Student: How can a nanobody grip helices that mix charged side chains with oily ones, next to an aromatic tail? That is the site on this radical SAM protein from the TACK group.

Target: MGTGERWSVGPDVVRLARKLALGCRLYFSGDALNSEGRKLFEEMARKLIYEHPELKGVVTRARRNPTLCNVLKVLERVLGEEAEKLVREGVEGPYAW

Starting nanobody: QVQLQESGGGLVQPGGSLRLSCAASGRISSDSWTSWFRQAPGKEREFVAVASESPRDIFYADSVQGRFTVSRDDAKNTVYLQMNSLKPEDTAVYYCAIWDFDVEVGLSVYWGQGTQVTVSS

Predicted structure:
Amino acid sequence: MGTGERWSVGPDVVRLARKLALGCRLYFSGDALNSEGRKLFEEMARKLIYEHPELKGVVTRARRNPTLCNVLKVLERVLGEEAEKLVREGVEGPYAW
Amino acid sequence: QVQLQESGGGLVQPGGSLRLSCAASGRISSDSWTSWFRQAPGKEREFVAVASESPRDIFYADSVQGRFTVSRDDAKNTVYLQMNSLKPEDTAVYYCAIWDFDVEVGLSVYWGQGTQVTVSS
Repeated sequence: MGTGERWSVGPDVVRLARKLALGCRLYFSGDALNSEGRKLFEEMARKLIYEHPELKGVVTRARRNPTLCNVLKVLERVLGEEAEKLVREGVEGPYAW
Repeated sequence: QVQLQESGGGLVQPGGSLRLSCAASGRISSDSWTSWFRQAPGKEREFVAVASESPRDIFYADSVQGRFTVSRDDAKNTVYLQMNSLKPEDTAVYYCAIWDFDVEVGLSVYWGQGTQVTVSS
């Protein structure tokens, strides 16, 4: 039963999670999601909770306080270690923007 | 694997315009991200612009904001950089890069070989 839950995350959730992780400079202002980032996060979050209601707690915390830290905790549940790698590529890498 | 080829560079006078093209040889996912970087002689490569598949998700370096515009034509597998009001300090080799995501592999980044832009009187 455990493998079914992870494998039921739709490709749209994965794609949206990757956009949020790689695009921190586009979707965050200062330490929190900007207007476009909140739209993207909410679309991802609704789809994620539908498939994985056990993640409602971590999603609710990010909805209330959408700091990079809180959002990243949600992204890690979708992408695992890839989430931090993408954030690094977009912020700290040699080709960061 | 995707191969990228830039074109459209050349010599132009200050105040002039050029449009760079970046043609891809393989399929580019419609949700991939595209970017432009440039490198002047003796300097480090610097960021110019990045765009997602959404027209509202475009970010420009401060030095080109308001003068350069990124666009893409998914049907042609081509990304464009429209450069207006060119200045001598825009002289550089311009590179495109495509950031593609794969469910199994993760992030892949493909670079072109560059096209020279020279802004001189």

Tutor: It must cover greasy surface while accommodating the charges. Every structure and verdict here comes from computation, with no laboratory measurement behind it. Numbering runs sequentially along each chain, without an antibody scheme.

Student: The first round changes the nanobody's Glu53 to Arg. This CDR2 glutamate forms salt bridges with target Arg15 and Lys19.

Tutor: The swap is predicted to be harmful. No reliable pose emerges, plausibly because a positive charge now faces two others.

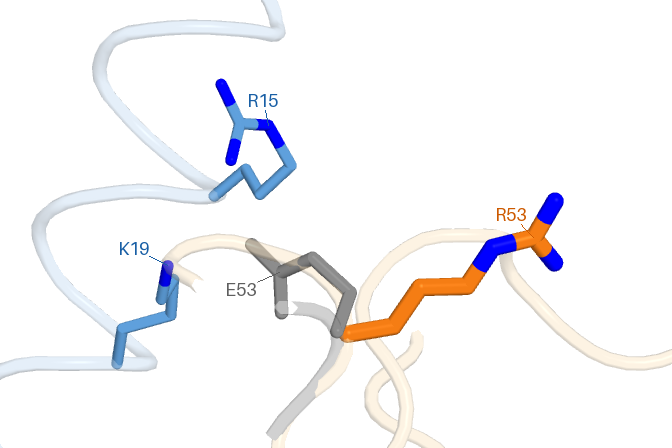
Glu53 to Arg near target Arg15 and Lys19, with the old side chain gray, the new one orange and target residues blue. Each close-up shows one of several predicted models, with close polar atoms joined by dashes; the text counts only contacts that most of the models share.

Student: What about Trp33 to Asn, in CDR1? The tryptophan rests against target Lys19, Leu22, Gly23 and Trp97.

Tutor: That is predicted to destabilize the complex severely, leaving the pose uncertain. A small polar amide probably cannot replace a broad ring.

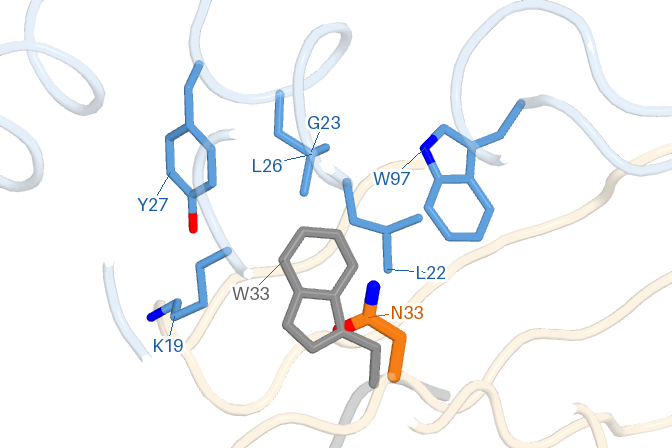
Trp33 to Asn, with target Lys19, Leu22, Gly23 and Trp97.

Student: And Asp31 to Gln? This CDR1 aspartate lies against target Arg15 in a salt bridge.

Tutor: It is predicted to be harmful, again without a trustworthy pose. Losing the negative charge is the likely cost.

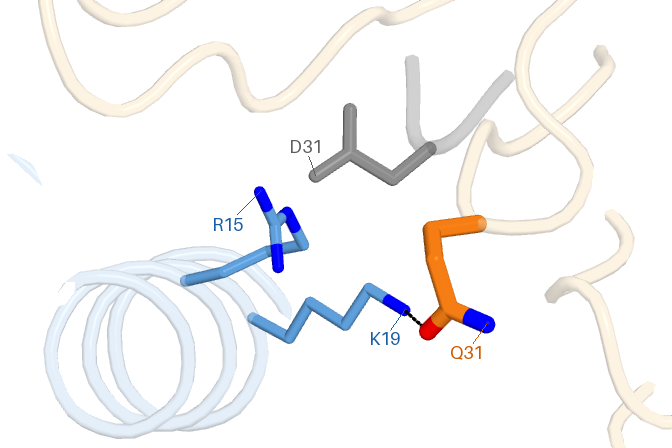
Asp31 to Gln beside target Arg15 and Lys19.

Student: In CDR2, Asp57 pairs with target Lys19 and hydrogen-bonds to Tyr27, while sitting near Glu36. How does Asp57 to Ala fare?

Tutor: The swap is predicted to stabilize the complex, so it stays. Alanine packs against target Glu36, and the nanobody's Trp33 picks up a hydrogen bond to target Tyr27, though some other contacts lapse. Relieving repulsion between two acids may outweigh the lost bonds.

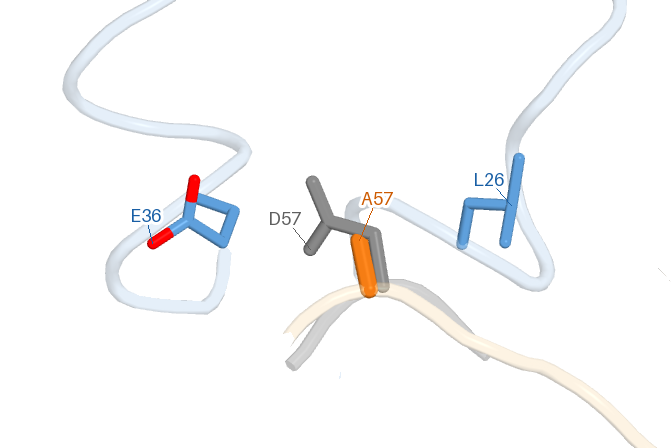
Asp57 to Ala, with target Leu26 and Glu36.

Student: Next is Val109 to Asp, in CDR3, where the valine has no lasting target contact.

Tutor: Against the best design so far, it is predicted to be harmful. Aspartate makes no steady contact either, but the nanobody's Ser54 loses a hydrogen bond to target Glu36, and its Trp99 leaves target Leu22. The effect may be indirect.

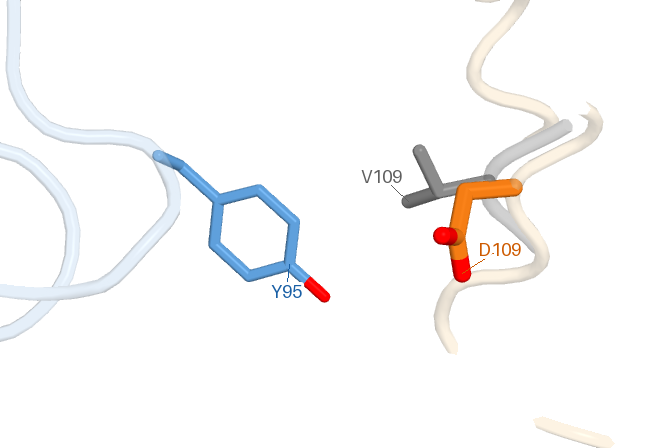
Val109 to Asp near target Tyr95.

Student: And Val109 to Pro, replacing that same unengaged valine?

Tutor: Proline is predicted to be harmless, with no gain, so valine remains. It also stays clear of the target. Perhaps this spot tolerates nonpolar residues better than a charge.

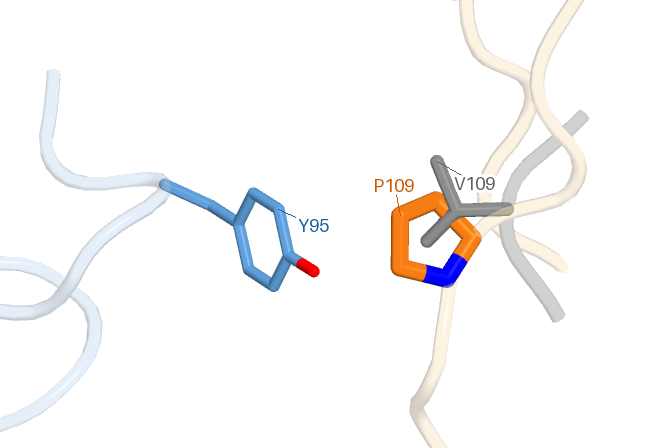
Val109 to Pro near target Tyr95.

Student: This round combines Trp33 to Phe, Ile58 to Thr and Trp99 to Ile. Trp33 now spans target Lys19, Leu22, Gly23, Leu26, Tyr27 and Trp97. Ile58 in CDR2 grazes target Leu26, and Trp99 in CDR3 lies on target Leu22 and Tyr95.

Tutor: Together they are predicted to be helpful, and all three carry forward. Phe33 covers the same residues without the hydrogen bond, Thr58 still grazes target Leu26, and Ile99 meets target Trp97. Smaller hydrophobic groups may fit more comfortably, but no single swap can take the credit.

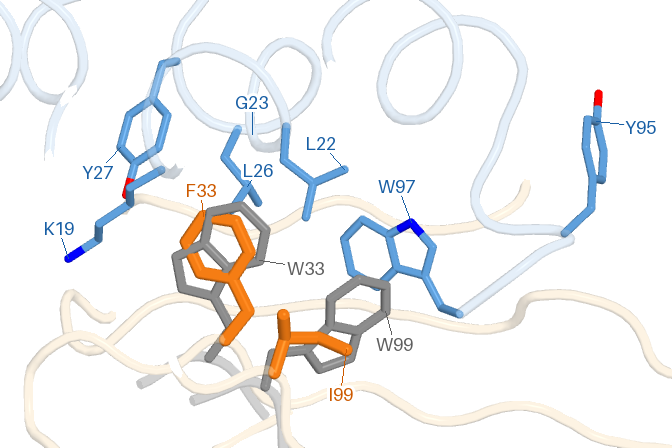
Trp33 to Phe and Trp99 to Ile, with target Leu22, Tyr27, Tyr95 and Trp97.

Student: What of Ser54 to Gly, Thr58 to Ser and CDR3's Asp102 to Lys? Ser54 hydrogen-bonds to target Glu36, while the other two just brush target Leu26 and Arg15, respectively.

Tutor: The set is predicted to destabilize the complex. Gly54 and Lys102 hold no steady contact, Ser58 still brushes target Leu26, and the nanobody's Ser52 gains a hydrogen bond to target Tyr27. The lost bond or the added positive charge could be responsible.

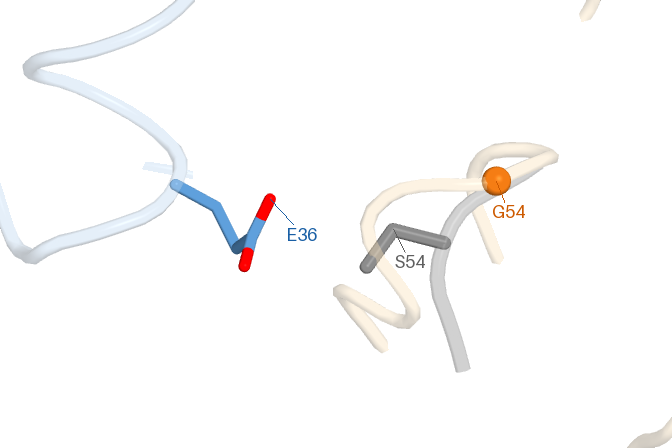
Ser54 to Gly beside target Glu36.

Student: Now Phe33 to Val, where the ring covers that patch from target Lys19 to Tyr27, plus Trp97?

Tutor: Valine is predicted to be very harmful. It reaches only target Leu26, suggesting that greasiness without breadth is insufficient.

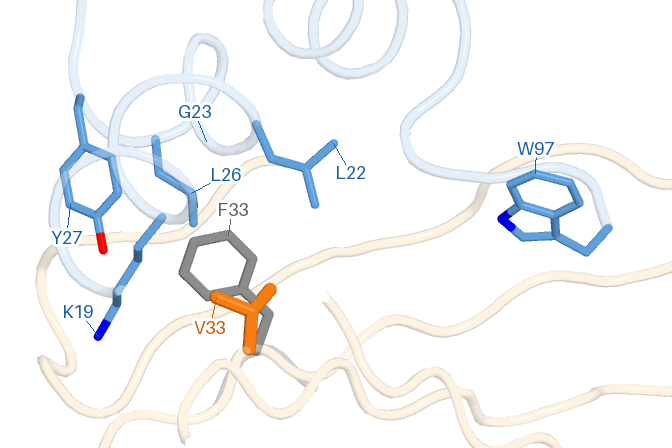
Phe33 to Val, with target Lys19, Leu26, Tyr27 and Trp97.

Student: Val50 in CDR2 nestles against target Leu26 and Trp97. What does Val50 to Gly do?

Tutor: It is predicted to destabilize the complex. Glycine loses both contacts, probably leaving a gap, and nearby CDR2 contacts rearrange, costing the salt bridge from Glu53 to target Lys19.

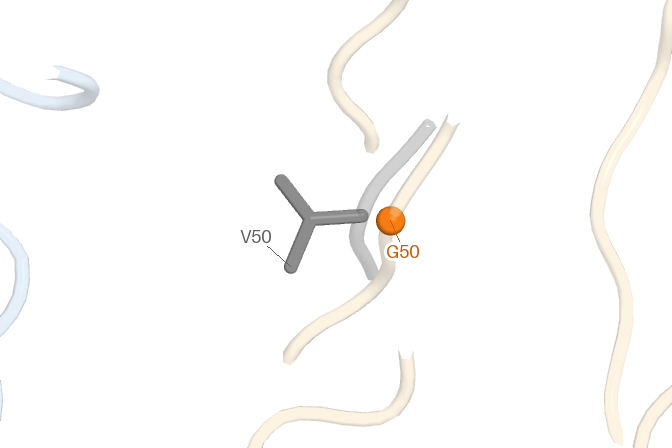
Val50 to Gly, with no target residue near enough to draw.

Student: And Ser52 to Thr? This CDR2 serine only skims target Leu26 and Tyr27.

Tutor: The swap is predicted to be helpful and joins the best design so far. Threonine skims the same pair, while the nanobody's Leu107 gains packing on target Leu22 and Leu86. The local contacts don't explain the benefit.

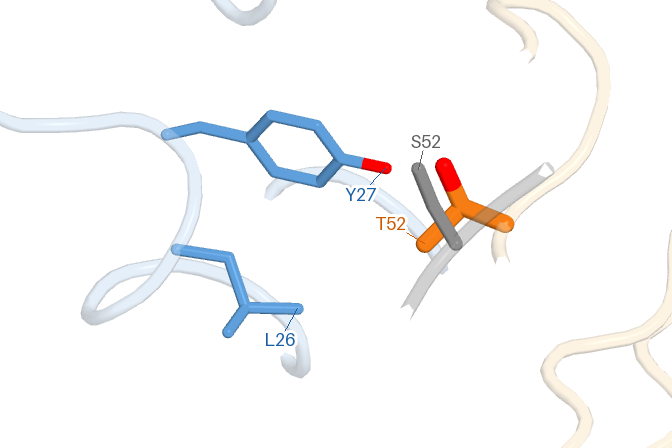
Ser52 to Thr beside target Leu26 and Tyr27.

Student: How about Glu53 to Ser? The glutamate now hydrogen-bonds to target Lys19 through a backbone atom.

Tutor: Serine is predicted to be harmful, and that contact disappears. Given the arginine result too, an acid may suit this positive neighborhood even without a steady salt bridge.

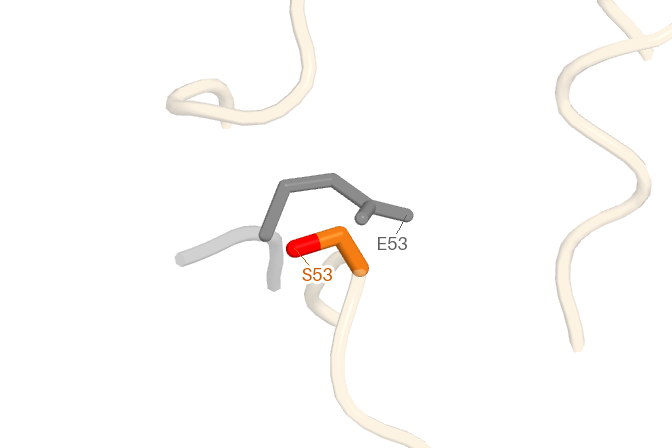
Glu53 to Ser, with no target residue within drawing range.

Student: Take Pro55 to Leu in CDR2, with Val105 to Thr and Val109 to Ala in CDR3. Pro55 sits against target Glu36, Lys39 and Leu40, Val105 grazes target Arg18, and Val109 now touches target Tyr95.

Tutor: The combination is predicted to be harmless, about level, and is not kept. The pose shifts: Leu55 and Thr105 disengage, while Ala109 and Leu107 meet target Trp97. New packing may offset what is lost.

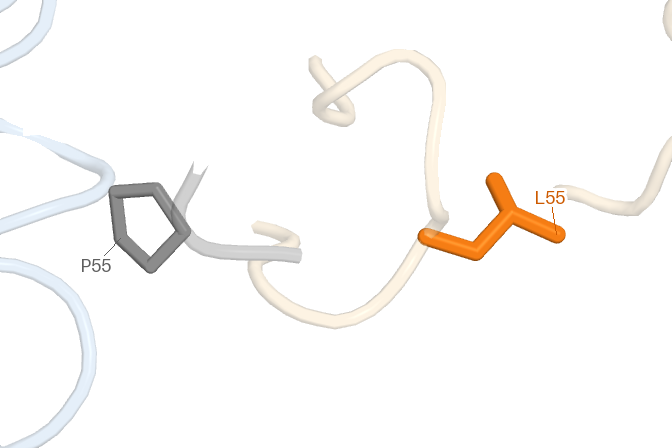
Pro55 to Leu, with no target residue close enough to show.

Student: What about Phe101 to Tyr, in CDR3? The ring lies against target Arg15, Arg18, Lys19 and Leu22.

Tutor: That is predicted to destabilize the complex. Tyrosine keeps target Arg18, touches Leu86 and hydrogen-bonds to Glu82, but leaves the other three. The hydroxyl seems to draw the ring from a better seat.

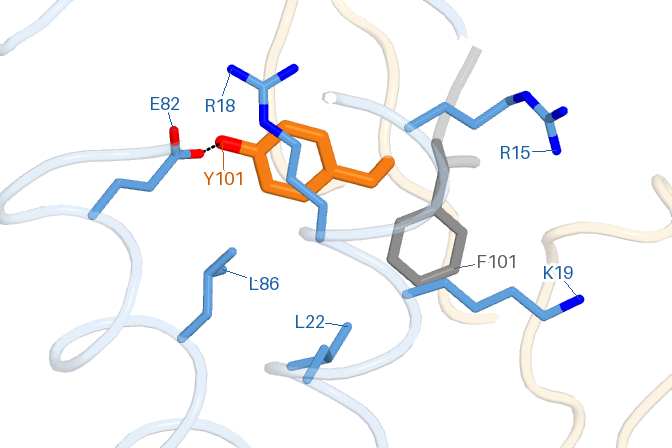
Phe101 to Tyr, with target Arg15, Arg18, Lys19, Leu22, Glu82 and Leu86.

Student: Then Phe33 to Gln, Ala57 to His and Asp102 to Tyr? Phe33 currently contacts target Lys19, Tyr27 and Trp97, Ala57 touches target Glu36, and Asp102 grazes target Arg15.

Tutor: These are predicted to destabilize the complex greatly. Gln33 scarcely reaches target Trp97, His57 stays on target Glu36, and Tyr102 makes a backbone hydrogen bond with target Arg18. Ring loss is the likeliest cause, though it isn't isolated here.

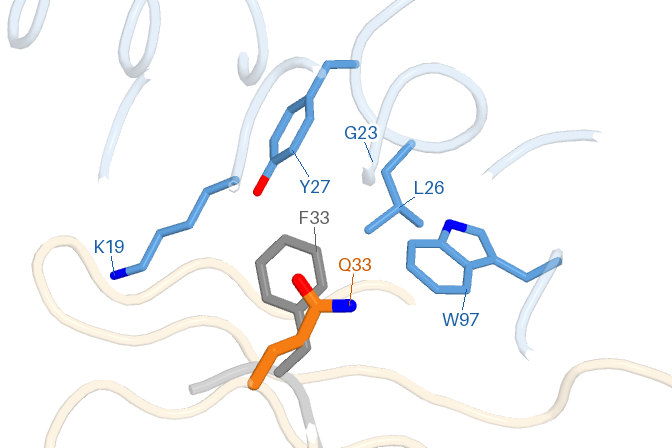
Phe33 to Gln, with target Lys19, Tyr27 and Trp97.

Student: And Phe33 to Asn alone, replacing the ring on target Lys19, Tyr27 and Trp97?

Tutor: It is predicted to be harmful. Asparagine retains only target Trp97, consistent with this position needing an aromatic face.

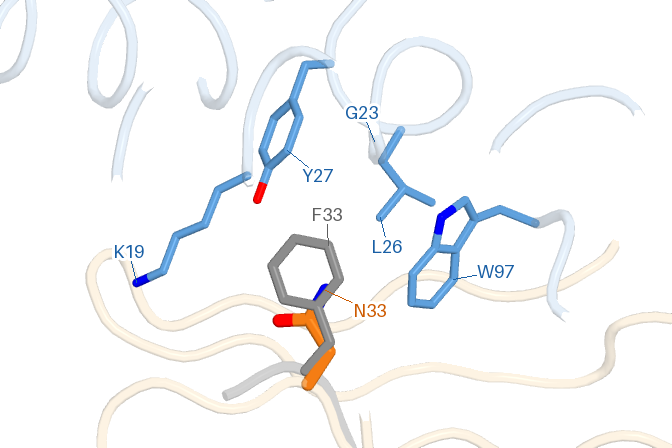
Phe33 to Asn, with target Lys19, Tyr27 and Trp97.

Student: Which design comes out best overall?

Tutor: The one carrying Trp33 to Phe, Ser52 to Thr, Asp57 to Ala, Ile58 to Thr and Trp99 to Ile. It is predicted to form a far more stable complex than the start, with a confidently modelled interface.

Final nanobody: QVQLQESGGGLVQPGGSLRLSCAASGRISSDSFTSWFRQAPGKEREFVAVATESPRATFYADSVQGRFTVSRDDAKNTVYLQMNSLKPEDTAVYYCAIIDFDVEVGLSVYWGQGTQVTVSS

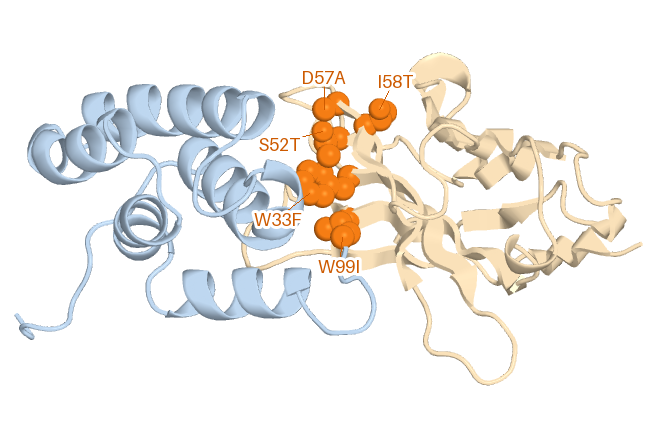
The final complex, with the target pale blue, the nanobody pale orange and the changed side chains as orange spheres.

Student: So what does this target want from a binder?

Tutor: The predictions favor a hydrophobic core: an aromatic ring at 33 against target Lys19, Tyr27 and Trp97, valine at 50 against Leu26 and Trp97, and phenylalanine at 101 against Leu22 and its basic neighbors. In the final model, the nanobody's Ile99 and Leu107 add packing, and its framework aromatics Phe37, Phe47 and Trp111 hold the target's Tyr95 and Trp97.

Around that core, they favor acids at 31 and 53 near target Arg15 and Lys19, a small neutral residue at 57 beside target Glu36, and threonine at 52. They disfavor losing the ring at 33, glycine at 50, a hydroxyl on ring 101, arginine at 53, and aspartate at 57 or 109.